The target is the ribonuclease VapC from an unclassified Microbacterium.

Target sequence: MIVIDVNVLVAAFRQDHPHHEIAHTWLGQALGGFDDVVIPDAVWTGFLRIVTLRGAFAVPSTLDEASDFIRVVVAAPAYLTAAPFTESATRLVALCQESDSTGNLVPDAYIASVALGYDCPVATFDRDFRRFDGVRVVTPST

Starting binder: QKKHMTKEEKETLFEEAEKAMSELRAKFREVKKSGDEEEYEEVKKIIRERMQDVIEELLDLAQ

Co-folded model of the target and the binder:
């Protein structure tokens, strides 16, 4: 079981992303693999915002392009929709307090809280995930 | 490689692949819950042989 960070999805989707080749290959293998691939709804929200945002990339993605990618990922054999955890808001705040995570770091803390809830790693290119005690990090590689 | 596909041809391919993947996913979840290790290994083999290349191709087309 592994939880996917937003930056892995963005890299796998955008051909002009510096990590595209690595992320695209890694995600395809994970989705056709045998460990559950967990993508929380908040991660999908972050993905859609970033890929359609003017100024994030030379040409923003269309919703049709993003929809095609989401359809493939969600249909994959290994895909698992994250279930809500009991007291998830309280656990999120506690994790933010322990790691001194505020503002733009709160979405990372949420992803970390989901991974702790499943007792599984996070797939991410962001080394800042090491700030969360007990969170295991997998960096996509070939 | 990337061939010139119409929007309709691409949509048909996605729908067919989604149906096949959804059926295998449902089977995989069922067998994983049952604890039948022999059937679990058989379903894993089907996924490897039929689905991994399809998933990679569909991700490539979804750009």

Every structure and every effect on binding described here is a computed prediction, not a measurement.

Step 1. What does K7L, in the binder's first helix, do to the starting design?

Result: The edit is predicted to be tolerated, with no clear gain. A positive side chain becomes hydrophobic, but neither version can be placed reliably on the target. The starting binder remains the working design.

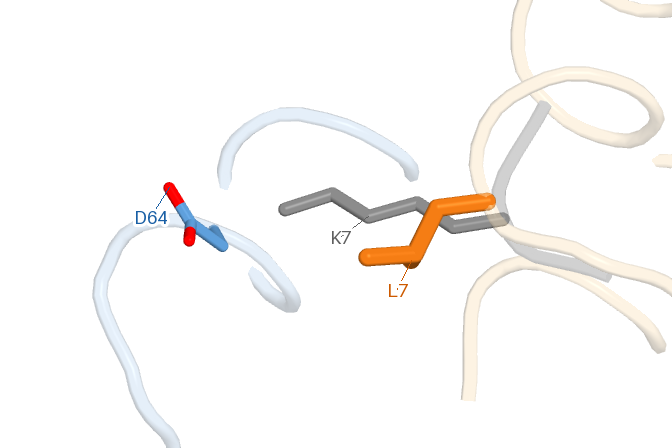
K7L near target Asp64, with the old side chain in gray, the new one in orange and the target residue in blue. Here and below, any dashes link polar atoms that lie close in one sampled model; the text counts only contacts that most of the models share.

Step 2. How does E56N+L59K, in the second helix, fare?

Result: The pair scores below the working design and is dropped. An acid becomes a shorter amide, and a hydrophobic leucine gives way to a positive charge. With the binding position uncertain, no contact explains the decline, and either edit could be responsible.

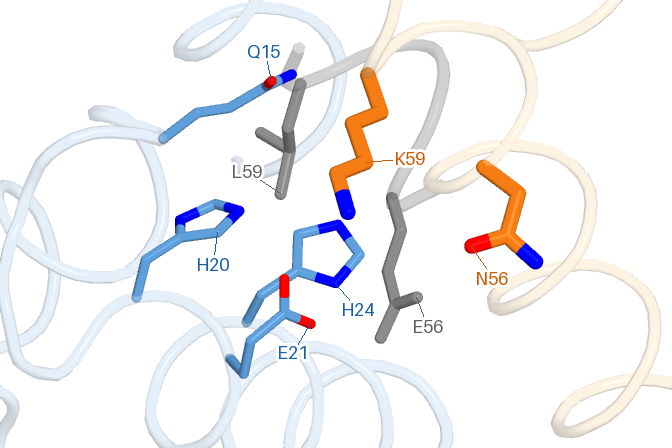
E56N+L59K with target Gln15, His20, Glu21 and His24, the old binder overlaid on the new pose.

Step 3. What about E56D+L58Y, on the same stretch of helix?

Result: This pair scores about level with the working design and is not kept. Shortening the acid and replacing leucine with a larger aromatic residue leaves the binder's placement unresolved.

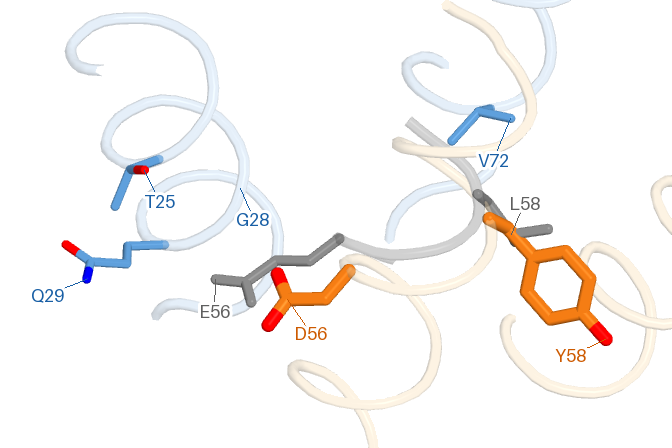
E56D+L58Y with target Thr25, Gly28, Gln29 and Val72.

Step 4. What follows from E11Q+Q63D?

Result: The combination is predicted to be damaging and is discarded. It removes a negative charge from the binder's first helix and adds one at its last residue. Neither model offers dependable contacts to show which change matters.

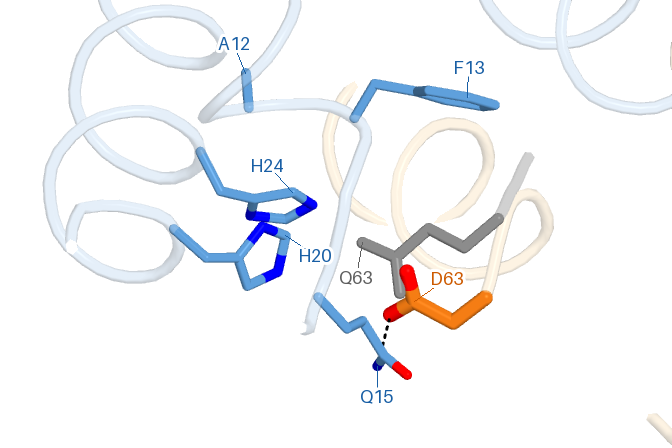
Q63D with target Ala12, Phe13, Gln15, His20 and His24.

Step 5. How does the binder respond to K10E+R29K, both in its first helix?

Result: It scores below the working design, which stays unchanged. One edit reverses a charge and the other preserves one, but the docking is too uncertain to trace the loss to either.

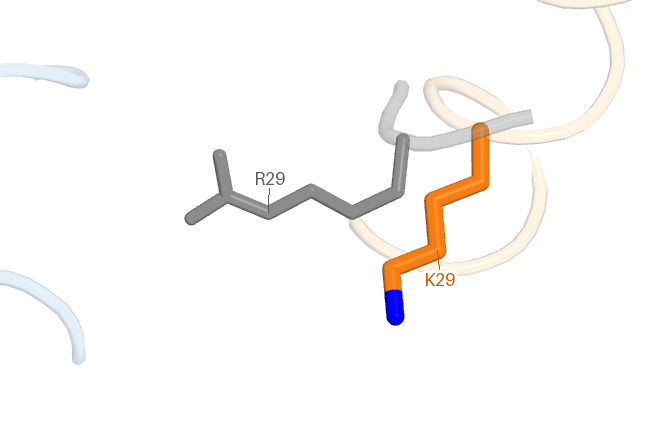
R29K, with the old binder overlaid on the new pose and no target residue near enough to draw.

Step 6. Where does R25K+A62V, with an edit in each helix, leave the design?

Result: It scores about the same, and neither edit is retained here. Binder position 25 stays positive and position 62 gains hydrophobic bulk, yet no reliable binding mode emerges.

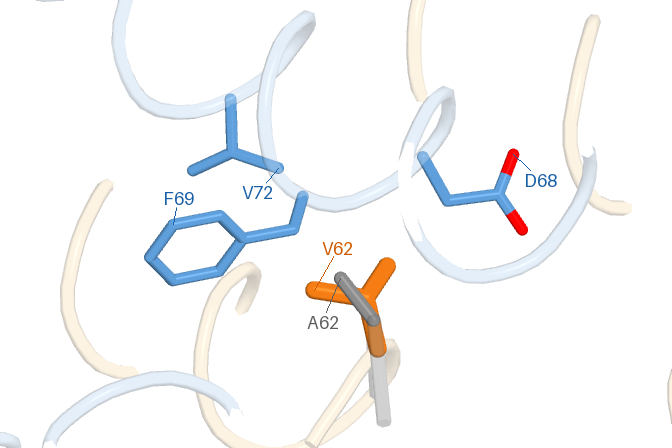
A62V with target Asp68, Phe69 and Val72.

Step 7. What is the effect of M21F+F28Y in the first helix?

Result: The pair is predicted to be tolerated, without improving on the working design. The binder does now have a well-defined placement. Its Phe21 rests against target Ala75 and Pro77, while its Tyr28 lies against target Phe34 and hydrogen-bonds to that residue's backbone. These plausible contacts bring no overall advantage, so the edits are left behind.

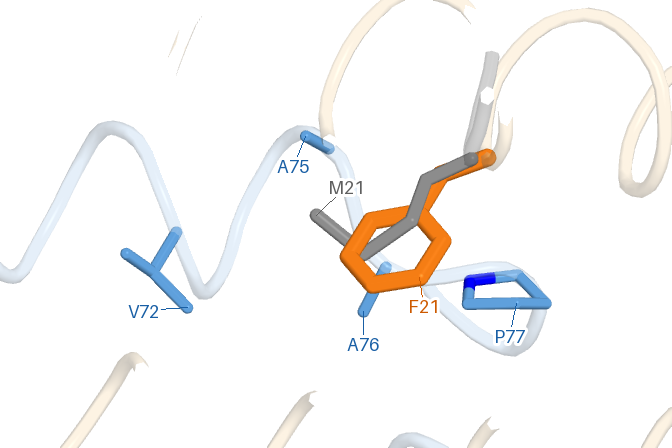
M21F with target Val72, Ala75, Ala76 and Pro77.

Step 8. How does E11I+R25K compare?

Result: It scores below the working design and is rejected. No trustworthy contacts are available. Since R25K is part of a tolerated pair in step 6, replacing the binder's acidic Glu11 with a hydrophobic residue is the likelier cause, though this is only an inference.

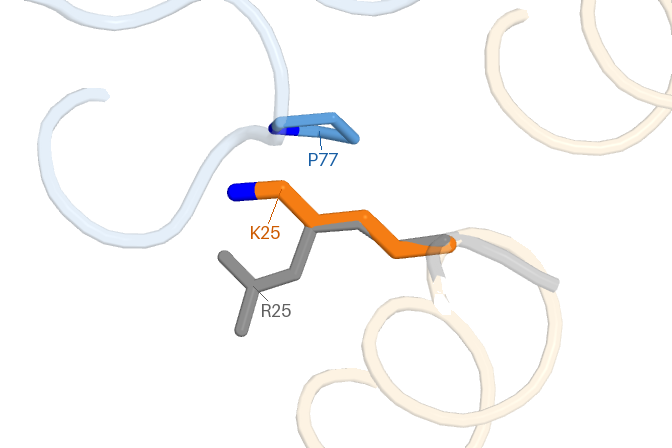
R25K near target Pro77, with the old binder superimposed on the new pose.

Step 9. What does R29Q do alone?

Result: The edit is predicted to be neutral and is not adopted. Trading a positive charge for an amide late in the first helix leaves it unclear where the binder sits.

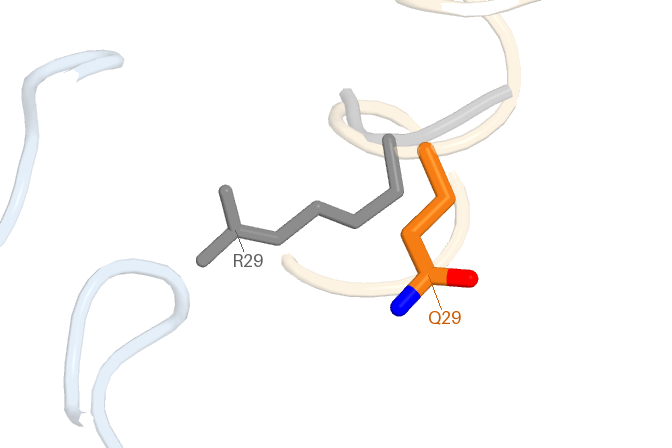
R29Q, with the old binder superimposed on the new pose and no target residue within drawing range.

Step 10. What happens with E56Q in the second helix?

Result: The edit is predicted to be advantageous and enters the working design. The previously uncertain complex takes a definite shape, with binder Gln56 hydrogen-bonding to both the backbone and the side chain of target His24. Glutamine keeps glutamate's reach, sheds its charge and can donate a hydrogen bond to a backbone carbonyl, which may explain the gain. The shorter asparagine and aspartate bring no benefit in steps 2 and 3, although each comes with another edit.

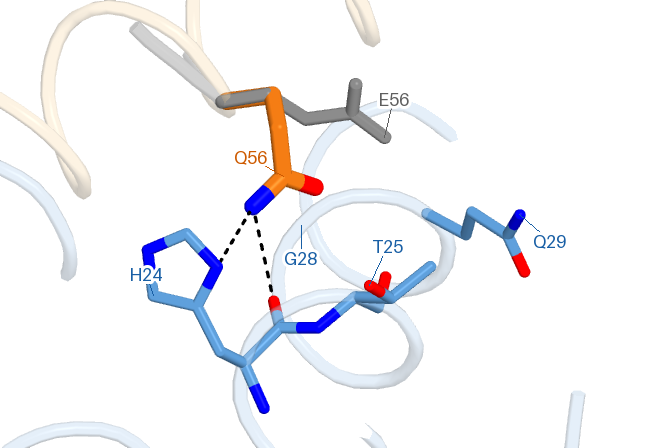
E56Q with target His24, Thr25, Gly28 and Gln29.

Step 11. How does R48E+A62V affect the second helix?

Result: The pair scores above the working design, and both edits carry forward. Binder Arg48 touches target Phe34, whereas Glu48 also meets Gly33 in the same loop. Binder Val62 keeps alanine's contacts with target Asp68 and Phe69 and extends to Val72, while binder Phe14 loses touch with target Asp68. Valine may fill this partly hydrophobic patch better, but it is not tested alone, and the pair containing it in step 6 gives no gain.

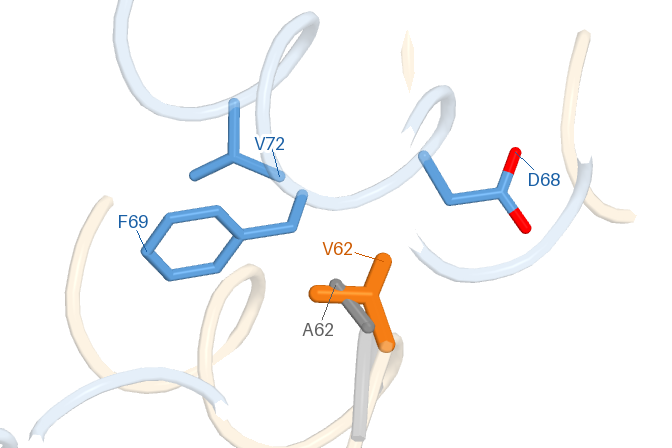
A62V beside target Asp68, Phe69 and Val72.

Step 12. What comes of E18A+R25K+L58M?

Result: The set is predicted to be tolerated but offers no advantage, so the working design stands. Binder Ala18 gives up glutamate's salt bridge to target Arg71 and finds no consistent partner. Binder Lys25 only grazes target Pro77, where arginine sits closely, and binder Met58 meets target Val72 as leucine does. Either the lost contacts matter little here or the edits offset one another.

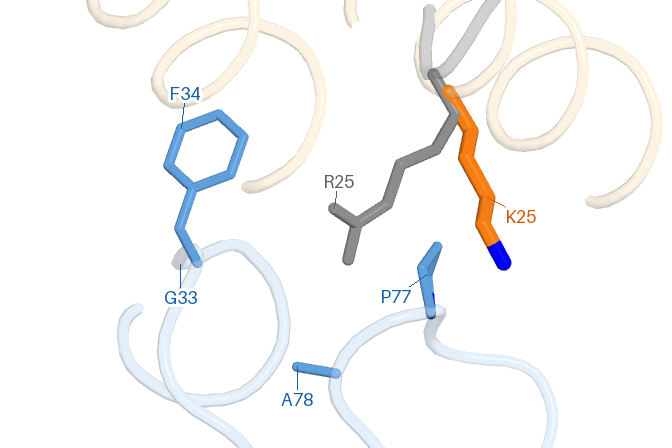
R25K with target Gly33, Phe34, Pro77 and Ala78.

Step 13. What if R25Y+F28A shifts an aromatic ring along the first helix?

Result: This version scores above the working design and replaces it. Binder Tyr25 keeps arginine's contact with target Pro77 and adds Phe34, which the binder's small Ala28 still touches. Elsewhere, binder Phe14 regains target Asp68, and binder Ile55 parts from target Ala76. Aromatic rings suit proline and phenylalanine surfaces, and alanine may leave room for the tyrosine, but the two contributions cannot be separated.

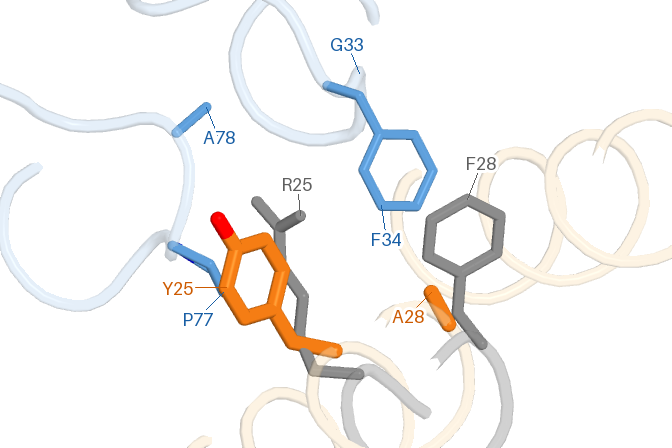
R25Y+F28A with target Gly33, Phe34, Pro77 and Ala78.

Step 14. How does E18S fare in the middle of the first helix?

Result: The edit is predicted to be damaging, so binder Glu18 stays. Glutamate forms a salt bridge with target Arg71 and lies against Ala75, whereas serine merely brushes Ala75. Binder Phe14 also loses target Asp68, although binder Gln63 gains packing against target His20. The missing salt bridge may contribute, but step 12 loses it without a net penalty, so its value probably depends on the replacement or the surrounding residues.

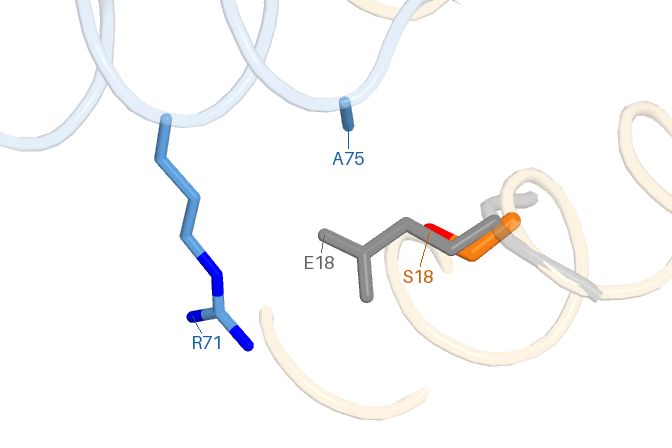
E18S with target Arg71 and Ala75.

Step 15. What does M21F do by itself?

Result: It scores below the working design and is set aside. Binder Met21 covers target Ala75 and Pro77, but phenylalanine holds only Pro77. Binder Glu18 also separates from target Arg71 and Ala75, and binder Phe14 from target Asp68. New contacts of binder Lys10 with target Asp68 and binder Met51 with target Phe34 do not compensate. The rigid ring may shift the helix here, whereas in step 7 it has different neighbours and is compared with a poorer design.

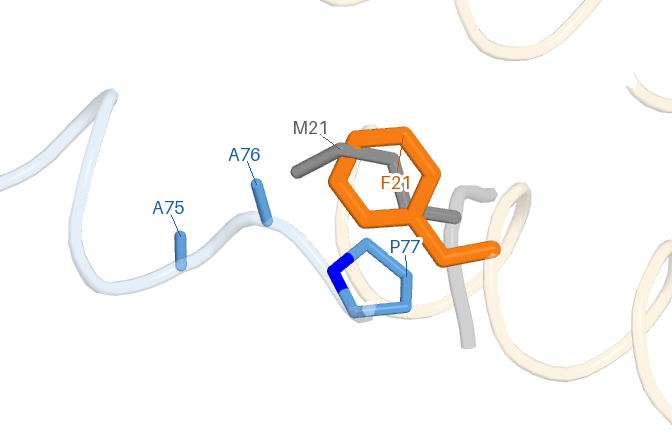
M21F with target Ala75, Ala76 and Pro77.

Step 16. How does F14L, a swap between hydrophobic residues in the first helix, turn out?

Result: Leucine is predicted to be damaging, and binder Phe14 is retained. The ring spans target Asp68, Arg71 and Val72, while leucine reaches only Arg71. This suggests that covering adjacent turns of the target helix takes a broad side chain as well as a hydrophobic one.

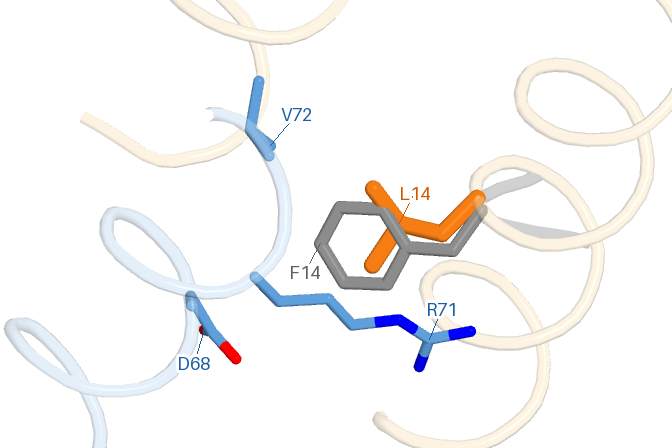
F14L with target Asp68, Arg71 and Val72.

Step 17. What does E48S+D60H+Q63T do along the second helix and tail?

Result: Together the edits are predicted to be advantageous, and all join the working design. Binder Ser48 keeps target Phe34 and exchanges glutamate's contact with Gly33 for a hydrogen bond to the Gly32 backbone. Binder His60 only skims target His24, losing aspartate's hydrogen bond to it.

At the binder's tip, Gln63 touches target Gln15 and His24 and hydrogen-bonds to His20. Its replacement, Thr63, nestles against target Phe13, His24 and Phe69, hydrogen-bonds to His24 and uses its backbone to bond with Gln15. Binder Gln56 adds a bond to the target's Thr25 backbone and contact with Gly28, while binder Gln52 loses its bond to the target's Gln29 backbone. Threonine's methyl and hydroxyl seem suited to a mixed aromatic and polar site, but the gain belongs to the whole set.

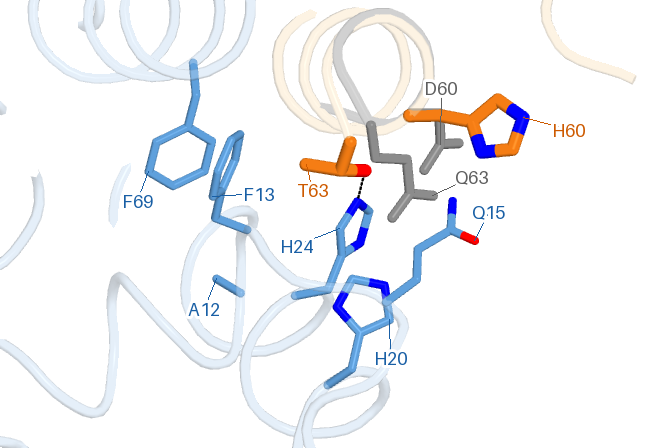
D60H+Q63T with target Ala12, Phe13, Gln15, His20, His24 and Phe69.

Step 18. How does M21F behave in this new background?

Result: It scores far below the working design, so methionine stays. Binder Phe21 keeps methionine's contacts with target Ala75 and Pro77 and adds Ala76. Binder Phe14 and Met51 pick up target Val72 and Phe34, respectively, and binder Gln52 recovers its bond to the target's Gln29 backbone. These contacts do not explain the large drop, a reminder that touching more of the target need not improve a design.

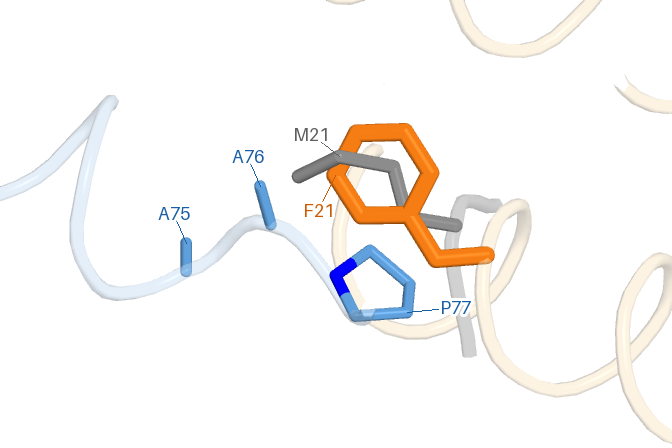
M21F beside target Ala75, Ala76 and Pro77.

The best design is the one from step 17, which scores far above the start and has a confidently predicted interface. Relative to the starting binder, it carries R25Y+F28A+R48S+E56Q+D60H+A62V+Q63T.

Final sequence: QKKHMTKEEKETLFEEAEKAMSELYAKAREVKKSGDEEEYEEVKKIISERMQDVIQELLHLVT

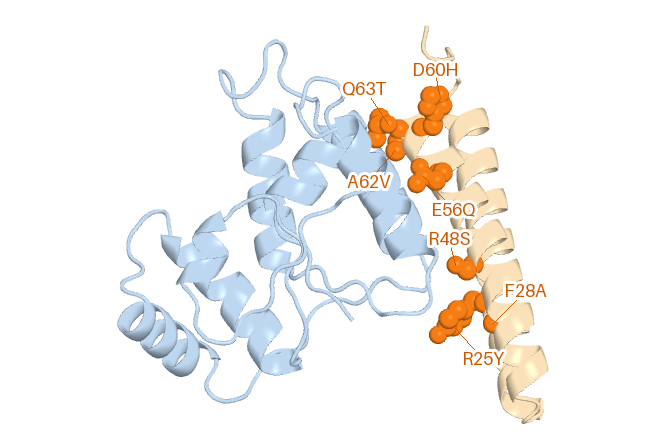
The final complex, with the target in pale blue, the binder in pale orange and side chains that differ from the start as orange spheres.

Against this target, the predictions favor a neutral amide with glutamine's reach at binder position 56, where it bonds to target His24 and Thr25. This is the only gain traced to a single edit. Nearby, binder Leu58, Leu59 and Val62 provide aliphatic cover around target Phe69 and Val72. Small hydroxyl side chains appear to suit binder position 63, beside target Phe13 and His24, and position 48, beside target Gly32 and Phe34, although both are supported only as part of a group.

On the binder's first helix, the predictions favor a broad aromatic ring at 14, flexible methionine at 21 against target Ala75 and Pro77, and tyrosine at 25 paired with alanine at 28. Complementary charges border this surface in the final model, with binder Lys10 meeting target Asp68 and binder Glu11 and Glu18 meeting target Arg71. The edits to avoid in this setting are F14L, E18S and especially M21F. Reversing the charge at binder position 10, removing it at 11, or adding one at 59 or 63 also looks unfavorable, though that evidence comes only from paired edits in uncertain complexes.